User: This minibinder's target is a gamma-glutamylcyclotransferase AIG2-like domain-containing protein from Planctomycetia.

Target: MQMTSFHLYLYGVGKGPLVASFETVESRLKQLDTLYFEPDGSFVLSREMGREQVFGMLYDAAGQLQYCDLQGNCGFKTWEIVRTAILGDDIAEHEVLLLPAQELQDLQSFENCLKKSKGDVG

Starting design: DWLRDFAYAIARIFRLAGASEEAIEAVEQLAEEGPPAEEAFDEILREAEEQFGSIEEFREVGAERVKDDPDPRELKRALMLLMAEAKRRQ

The predicted pose of the binder on its target:
Amino acid sequence: MQMTSFHLYLYGVGKGPLVASFETVESRLKQLDTLYFEPDGSFVLSREMGREQVFGMLYDAAGQLQYCDLQGNCGFKTWEIVRTAILGDDIAEHEVLLLPAQELQDLQSFENCLKKSKGDVG
Amino acid sequence: DWLRDFAYAIARIFRLAGASEEAIEAVEQLAEEGPPAEEAFDEILREAEEQFGSIEEFREVGAERVKDDPDPRELKRALMLLMAEAKRRQ
Repeated sequence: MQMTSFHLYLYGVGKGPLVASFETVESRLKQLDTLYFEPDGSFVLSREMGREQVFGMLYDAAGQLQYCDLQGNCGFKTWEIVRTAILGDDIAEHEVLLLPAQELQDLQSFENCLKKSKGDVG
Repeated sequence: DWLRDFAYAIARIFRLAGASEEAIEAVEQLAEEGPPAEEAFDEILREAEEQFGSIEEFREVGAERVKDDPDPRELKRALMLLMAEAKRRQ
């Protein structure tokens, strides 16, 4: 299994705010089995006995999520679990800002790279 | 090796929170021995319950005490990871 390390800010459409409220995303994240969420918006997801780790922070303005700081080491499936909890399945025109380089990239392209890292082509 | 770094981070939290030297050394030994991660999490959770009465009490004391460390974000992440694994075992 191929793992990818990343640190990025996840934005909504056109580097805009995300659609979901802080409370909605908090609720979705807290339902995940090995996700621990703190009231300040920080969380960690642990999978594969800690081998996959995604640390996050939700940043909101008046309850509307503006972006999420995500840092982790995981495969695509674990990324998809977290991303779906934050913004659902429609990733069209969403953007990520890759850190530390501060490189803006569309979310679909980022996810395509994670999918290729699985290396399971037989 | 994330497990080694994790276990050392937890041992540092134990020290800051006032666990016994024996408990601190037990966690450091896990970092050195490198057992399977599931076993390491179980042993750390057991030590935390013994030293602090509950994993939740360890979290409360630990979260406050990590602010005294020069690198509190690293320790906070380790504590959160331990809490995620404690949740999975419930």

How does the design sit?

Reply: Every structure and outcome here is computed, not measured. The binder lays helix 5 across the target's strands. Its Met80 nestles among target Tyr36, Glu38, Ser42, Phe43 and Val44, with Lys76, Arg77, Glu85 and Lys87 making polar contacts along the helix. Helices 1 and 3 meet the target's Met49 loop, and helix 4 reaches Tyr36.

User: What happens with F41L and M80S?

Reply: The mutant ranks lower than the start, our first baseline. Binder Ser80 hydrogen-bonds to target Glu38 but keeps only Val44 of methionine's nonpolar contacts, while Leu41 loses a faint touch on the Met49 loop. The emptied space at 80 is the likelier cause, though neither mutation is tested alone.

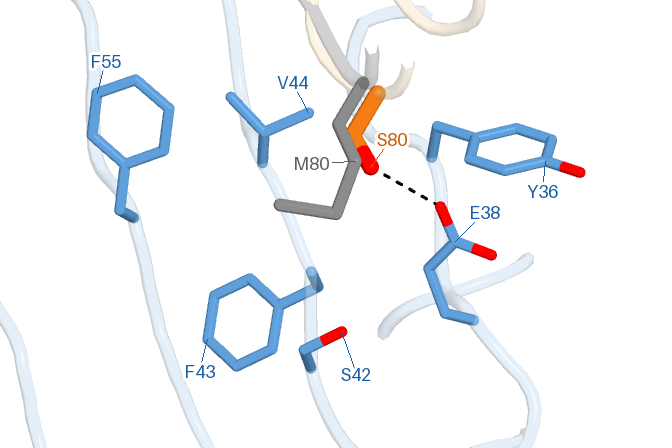
M80S near target Tyr36, Glu38 and Val44, with the old side chain gray, the new one orange and target residues blue. Only one of the repeated predictions is pictured each time, with dashes for its possible hydrogen bonds; the discussion ignores those that don't recur across predictions.

User: And K76N with R77M?

Reply: The predicted effect is negative. Neutral Asn76 gives up the binder's lysine salt bridges to target Glu38 and Asp40. Met77 still lies against target Phe55 but lacks arginine's hydrogen bond to Gln71. Either loss could matter.

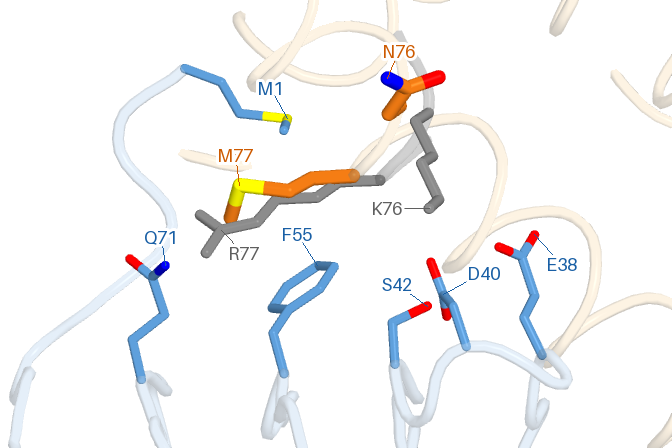
K76N and R77M with target Glu38, Asp40, Phe55 and Gln71.

User: What about D5S, in helix 1?

Reply: It ranks about level with the baseline, which stays. Neither side chain holds a lasting contact with the target.

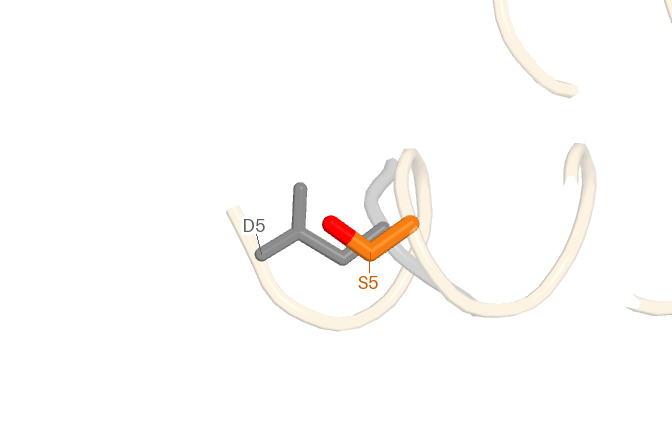
D5S, with no target residue near enough to draw.

User: How do M83Q and K87V fare?

Reply: They are strongly disfavored by the calculation. Binder Gln83 rests against target Tyr36 as methionine did, but Val87 cannot replace lysine's hydrogen bonds to the backbone of target Lys30, Leu32 and Leu35. Backbone oxygens suit a lysine's charged tip, so this is plausibly the main loss.

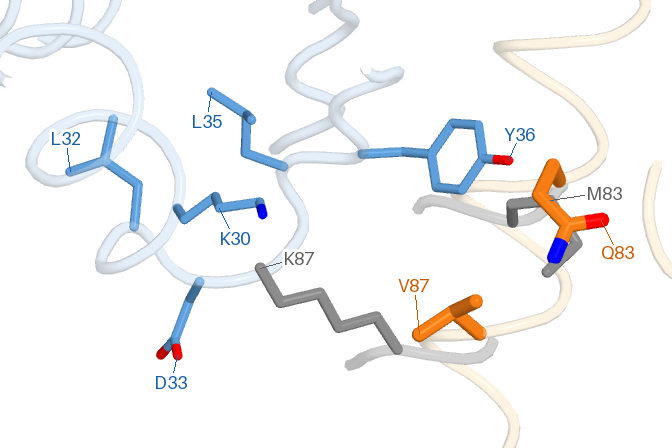
M83Q and K87V with target Lys30, Leu32, Leu35 and Tyr36.

User: What do A37R and L81M do?

Reply: This mutant scores below the baseline. Binder Met81 extends leucine's contact with target Gln53 to Val44, Ser46 and Phe55. Arg37, in helix 3, hydrogen-bonds to the target's Met49 backbone but brings positive charge near Arg51. Repulsion may offset the added contacts.

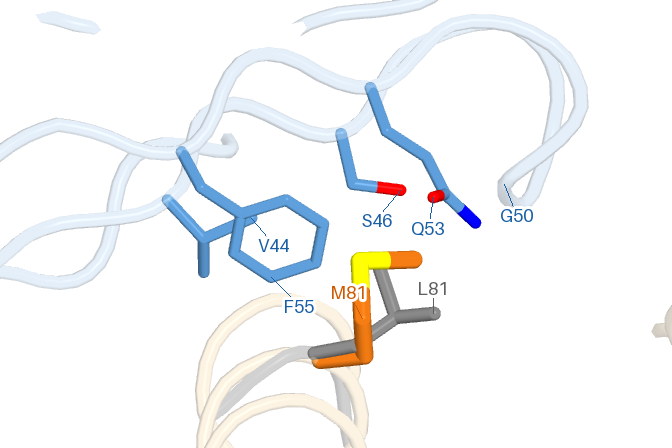
L81M with target Val44, Ser46, Gln53 and Phe55.

User: And K76R with R77Y?

Reply: The pair ranks far lower. Binder Arg76 keeps both salt bridges and adds a hydrogen bond to target Ser42, while Tyr77 stays against Phe55 but loses the bond to Gln71. That casts suspicion on position 77, although the bulkier Arg76 may also fit poorly.

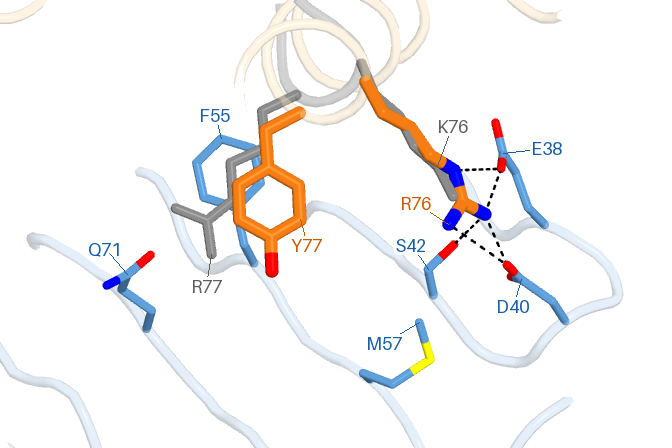
K76R and R77Y with target Glu38, Asp40, Ser42, Phe55 and Gln71.

User: What about R59K, in helix 4?

Reply: The predicted effect is neutral, so arginine stays. Binder Lys59 leans on target Tyr36 instead of hydrogen-bonding to it, and takes over Lys76's salt bridge to target Glu38. It looks like an even exchange.

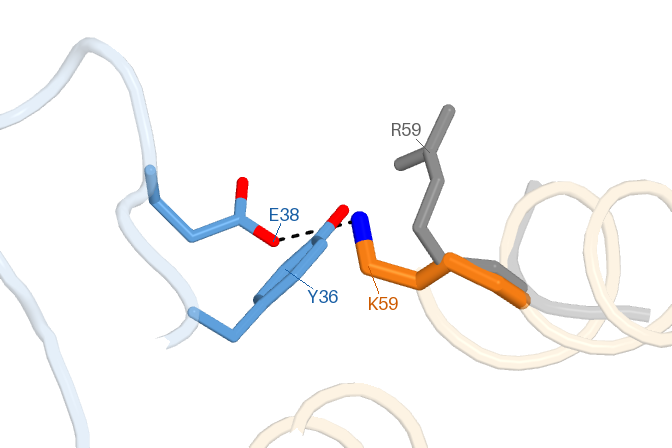
R59K with target Tyr36 and Glu38.

User: How about W2Q and K76Y?

Reply: Together they score far below the baseline. Binder Trp2 covered target Met49, Gly50 and Arg51, whereas Gln2 only grazes that area. Tyr76 replaces its predecessor's salt bridges with a hydrogen bond to target Glu38, which now pairs with binder Arg59. Losing the broad ring and losing the charge could both contribute.

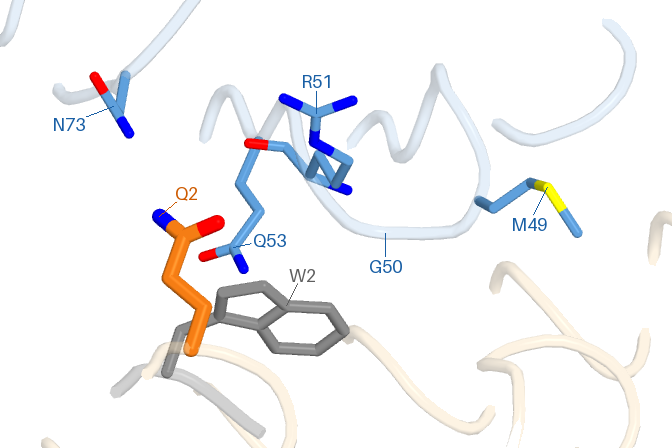
W2Q with target Met49, Gly50, Arg51 and Gln53.

User: And L81M paired with R73H?

Reply: The calculation disfavors it. Binder position 73 has no persistent target contact before or after, and Met81 again spreads beyond target Gln53 to Val44 and Ser46. Both methionine mutants lose ground, hinting that touching more residues need not mean fitting better.

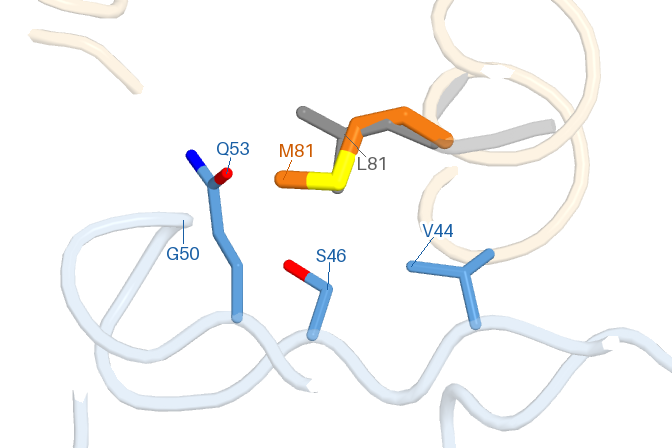
L81M with target Val44, Ser46 and Gln53.

User: What does D69H do?

Reply: Its predicted effect is positive, and it becomes the baseline. The position lies in the binder loop before helix 5, and neither residue engages the target, so contacts don't explain the gain.

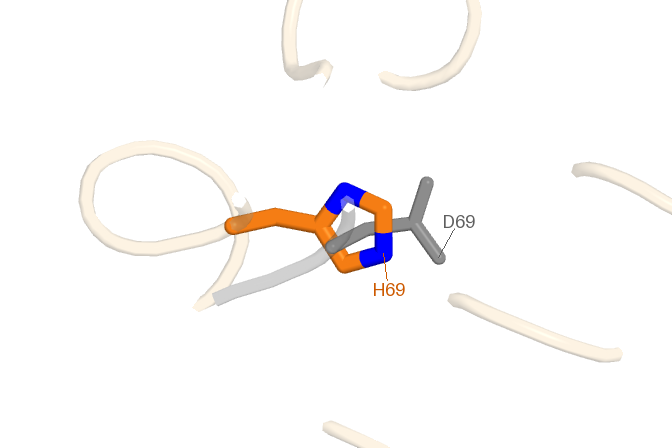
D69H, with no target residue within drawing range.

User: What about L81A?

Reply: It ranks far lower than the new baseline. Alanine merely brushes target Val44 and Gln53, and binder Glu85 loses its hydrogen bond to Ser46. This single mutation suggests that leucine's bulk against Gln53 supports the surrounding interface.

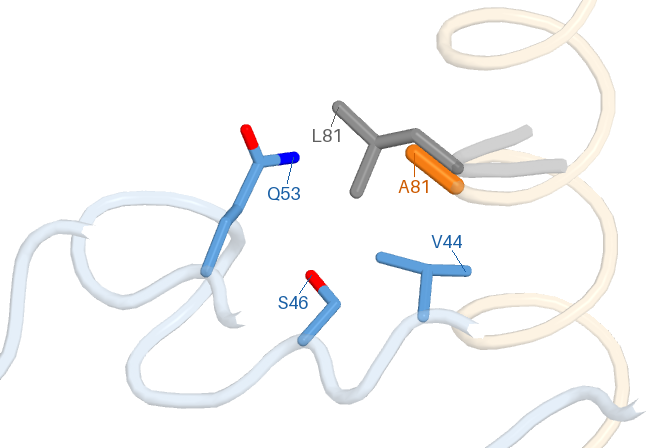
L81A with target Val44, Ser46 and Gln53.

User: And R73N with L81F?

Reply: The predicted effect is strongly negative. In this baseline, binder Arg73 hydrogen-bonds to target Gln71, a bond Asn73 loses. Phe81 reaches target Val44 and Ser46 as well as Gln53, but its rigid ring may suit the space poorly. The two effects can't be separated.

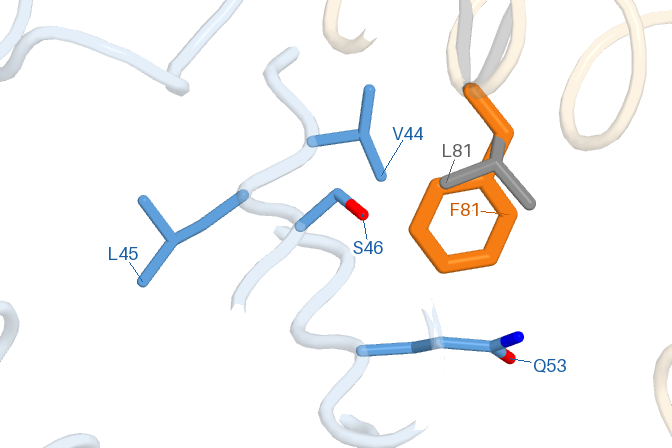
L81F with target Val44, Ser46 and Gln53.

User: How do A40V and A63M fare?

Reply: The mutant scores above the baseline and replaces it. In binder helix 4, Met63 reaches target Glu38, which alanine did not; position 40, in helix 3, stays off the target. Binder Arg59 also gains a salt bridge to that glutamate, and Trp2 settles against target Arg51. A snugger rim may help, though Val40 could contribute from within the binder.

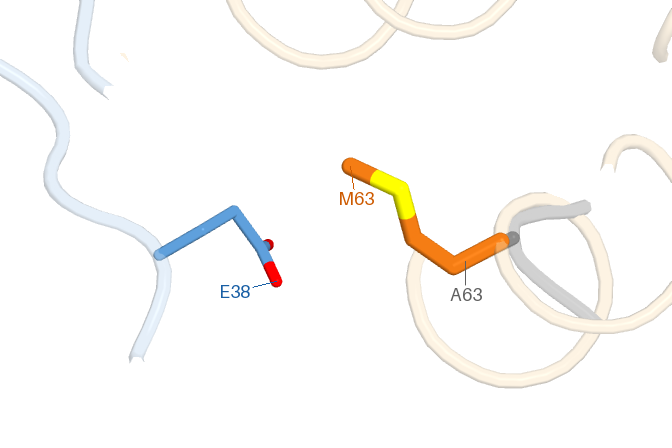
A63M with target Glu38.

User: What about F41M and K76E?

Reply: They score far below the baseline. Binder Lys76 here bridges to target Asp40 and hydrogen-bonds to Ser42. Glu76 does neither, and putting negative charge by an acidic patch probably causes repulsion. Position 41 only skims target Met49 either way, while binder Met63 and Glu85 lose their links to target Glu38 and Ser46.

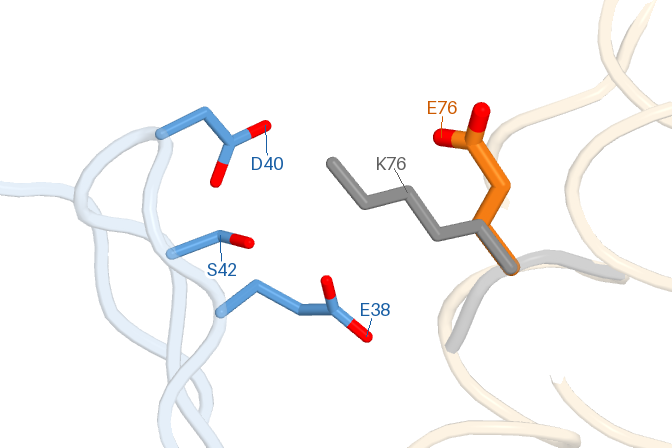
K76E with target Glu38, Asp40 and Ser42.

User: And V66I, in helix 4?

Reply: The calculation shows no real preference, so valine stays. Neither residue engages the target, and the extra carbon seems tolerated.

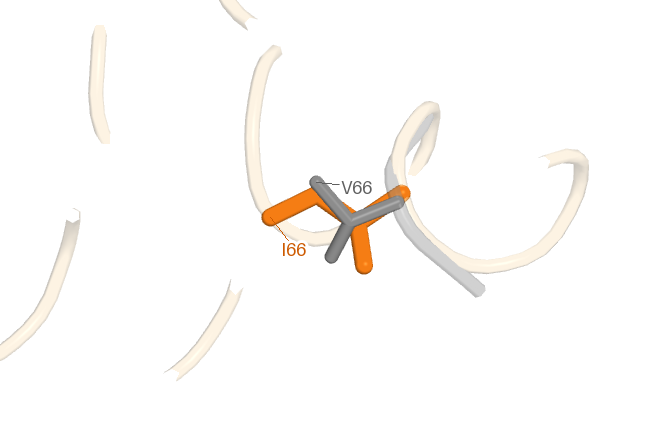
V66I, with no target residue close enough to show.

User: What does D5S do on this baseline?

Reply: Again it scores about the same and is not kept. The position still makes no stable target contact.

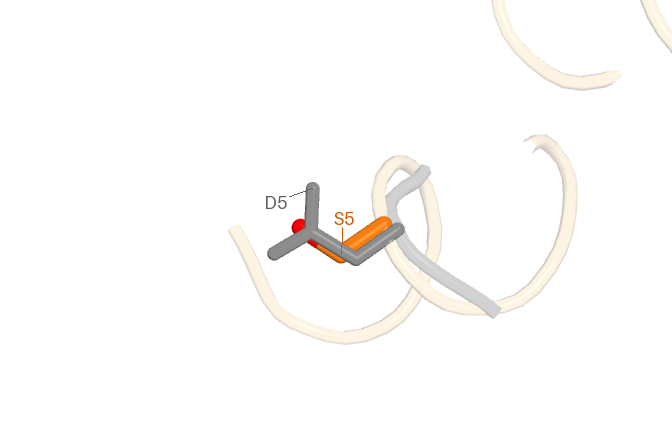
D5S, with no target residue in drawing distance.

User: How about E49K and R88A?

Reply: This mutant ranks higher and becomes the baseline. Binder Ala88 keeps arginine's contact with target Thr34 but lets go of Met49, while position 49 in binder helix 3 remains clear of the target. The long arginine appears dispensable, but the contacts don't reveal why the pair helps.

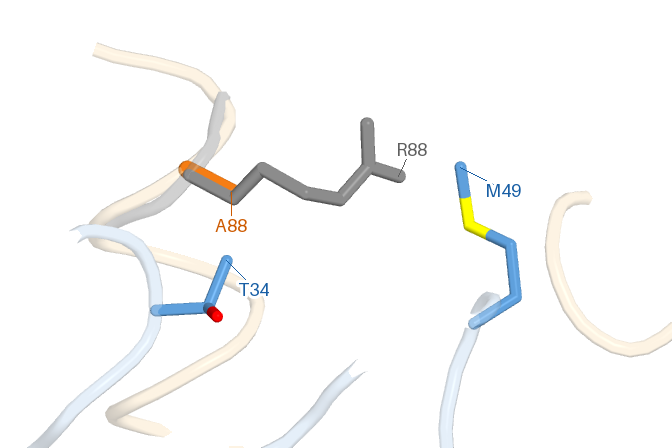
R88A with target Thr34 and Met49.

User: And L81E?

Reply: It is strongly disfavored by the calculation. Binder Glu81 stays against target Gln53 and gains a hydrogen bond to Ser46, but neighboring Met80 loses touch with target Phe55. Partly burying a charge probably costs more than that bond repays.

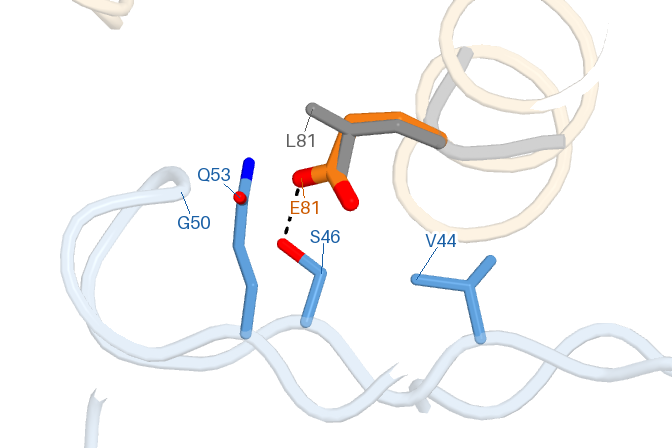
L81E with target Val44, Ser46 and Gln53.

User: Which design comes out best, and what does this target want?

Reply: The best carries A40V, E49K, A63M, D69H and R88A. It ranks far higher than the start, and its interface is predicted with confidence.

Final design: DWLRDFAYAIARIFRLAGASEEAIEAVEQLAEEGPPAEEVFDEILREAKEQFGSIEEFREVGMERVKDHPDPRELKRALMLLMAEAKARQ

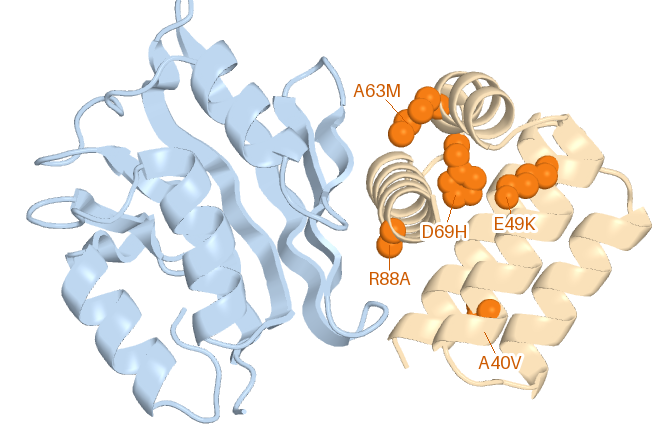
The final complex, with the target pale blue, the binder pale orange and side chains that differ from the start as orange spheres.

The predictions favor keeping the core of binder helix 5. Position 81 has the clearest evidence, preferring leucine against target Gln53 to small alanine or charged glutamate; mutants with methionine or phenylalanine there also rank lower.

Evidence from paired mutations supports a long nonpolar Met80 over target Tyr36 and Val44, Lys76 at the acidic patch around Asp40, Arg77 across Phe55 and Gln71, and Lys87 for the backbone of Lys30, Leu32 and Leu35. At the rim, the calculation favors binder designs with Trp2 by target Arg51, a positive residue at 59, Met63 by target Glu38 and a small Ala88 by Thr34.

The changes it disfavors include shrinking the central nonpolar side chains, removing or reversing the lysines' charges and, less certainly, adding positive charge beside target Arg51. Extra contacts alone do not ensure better predicted binding.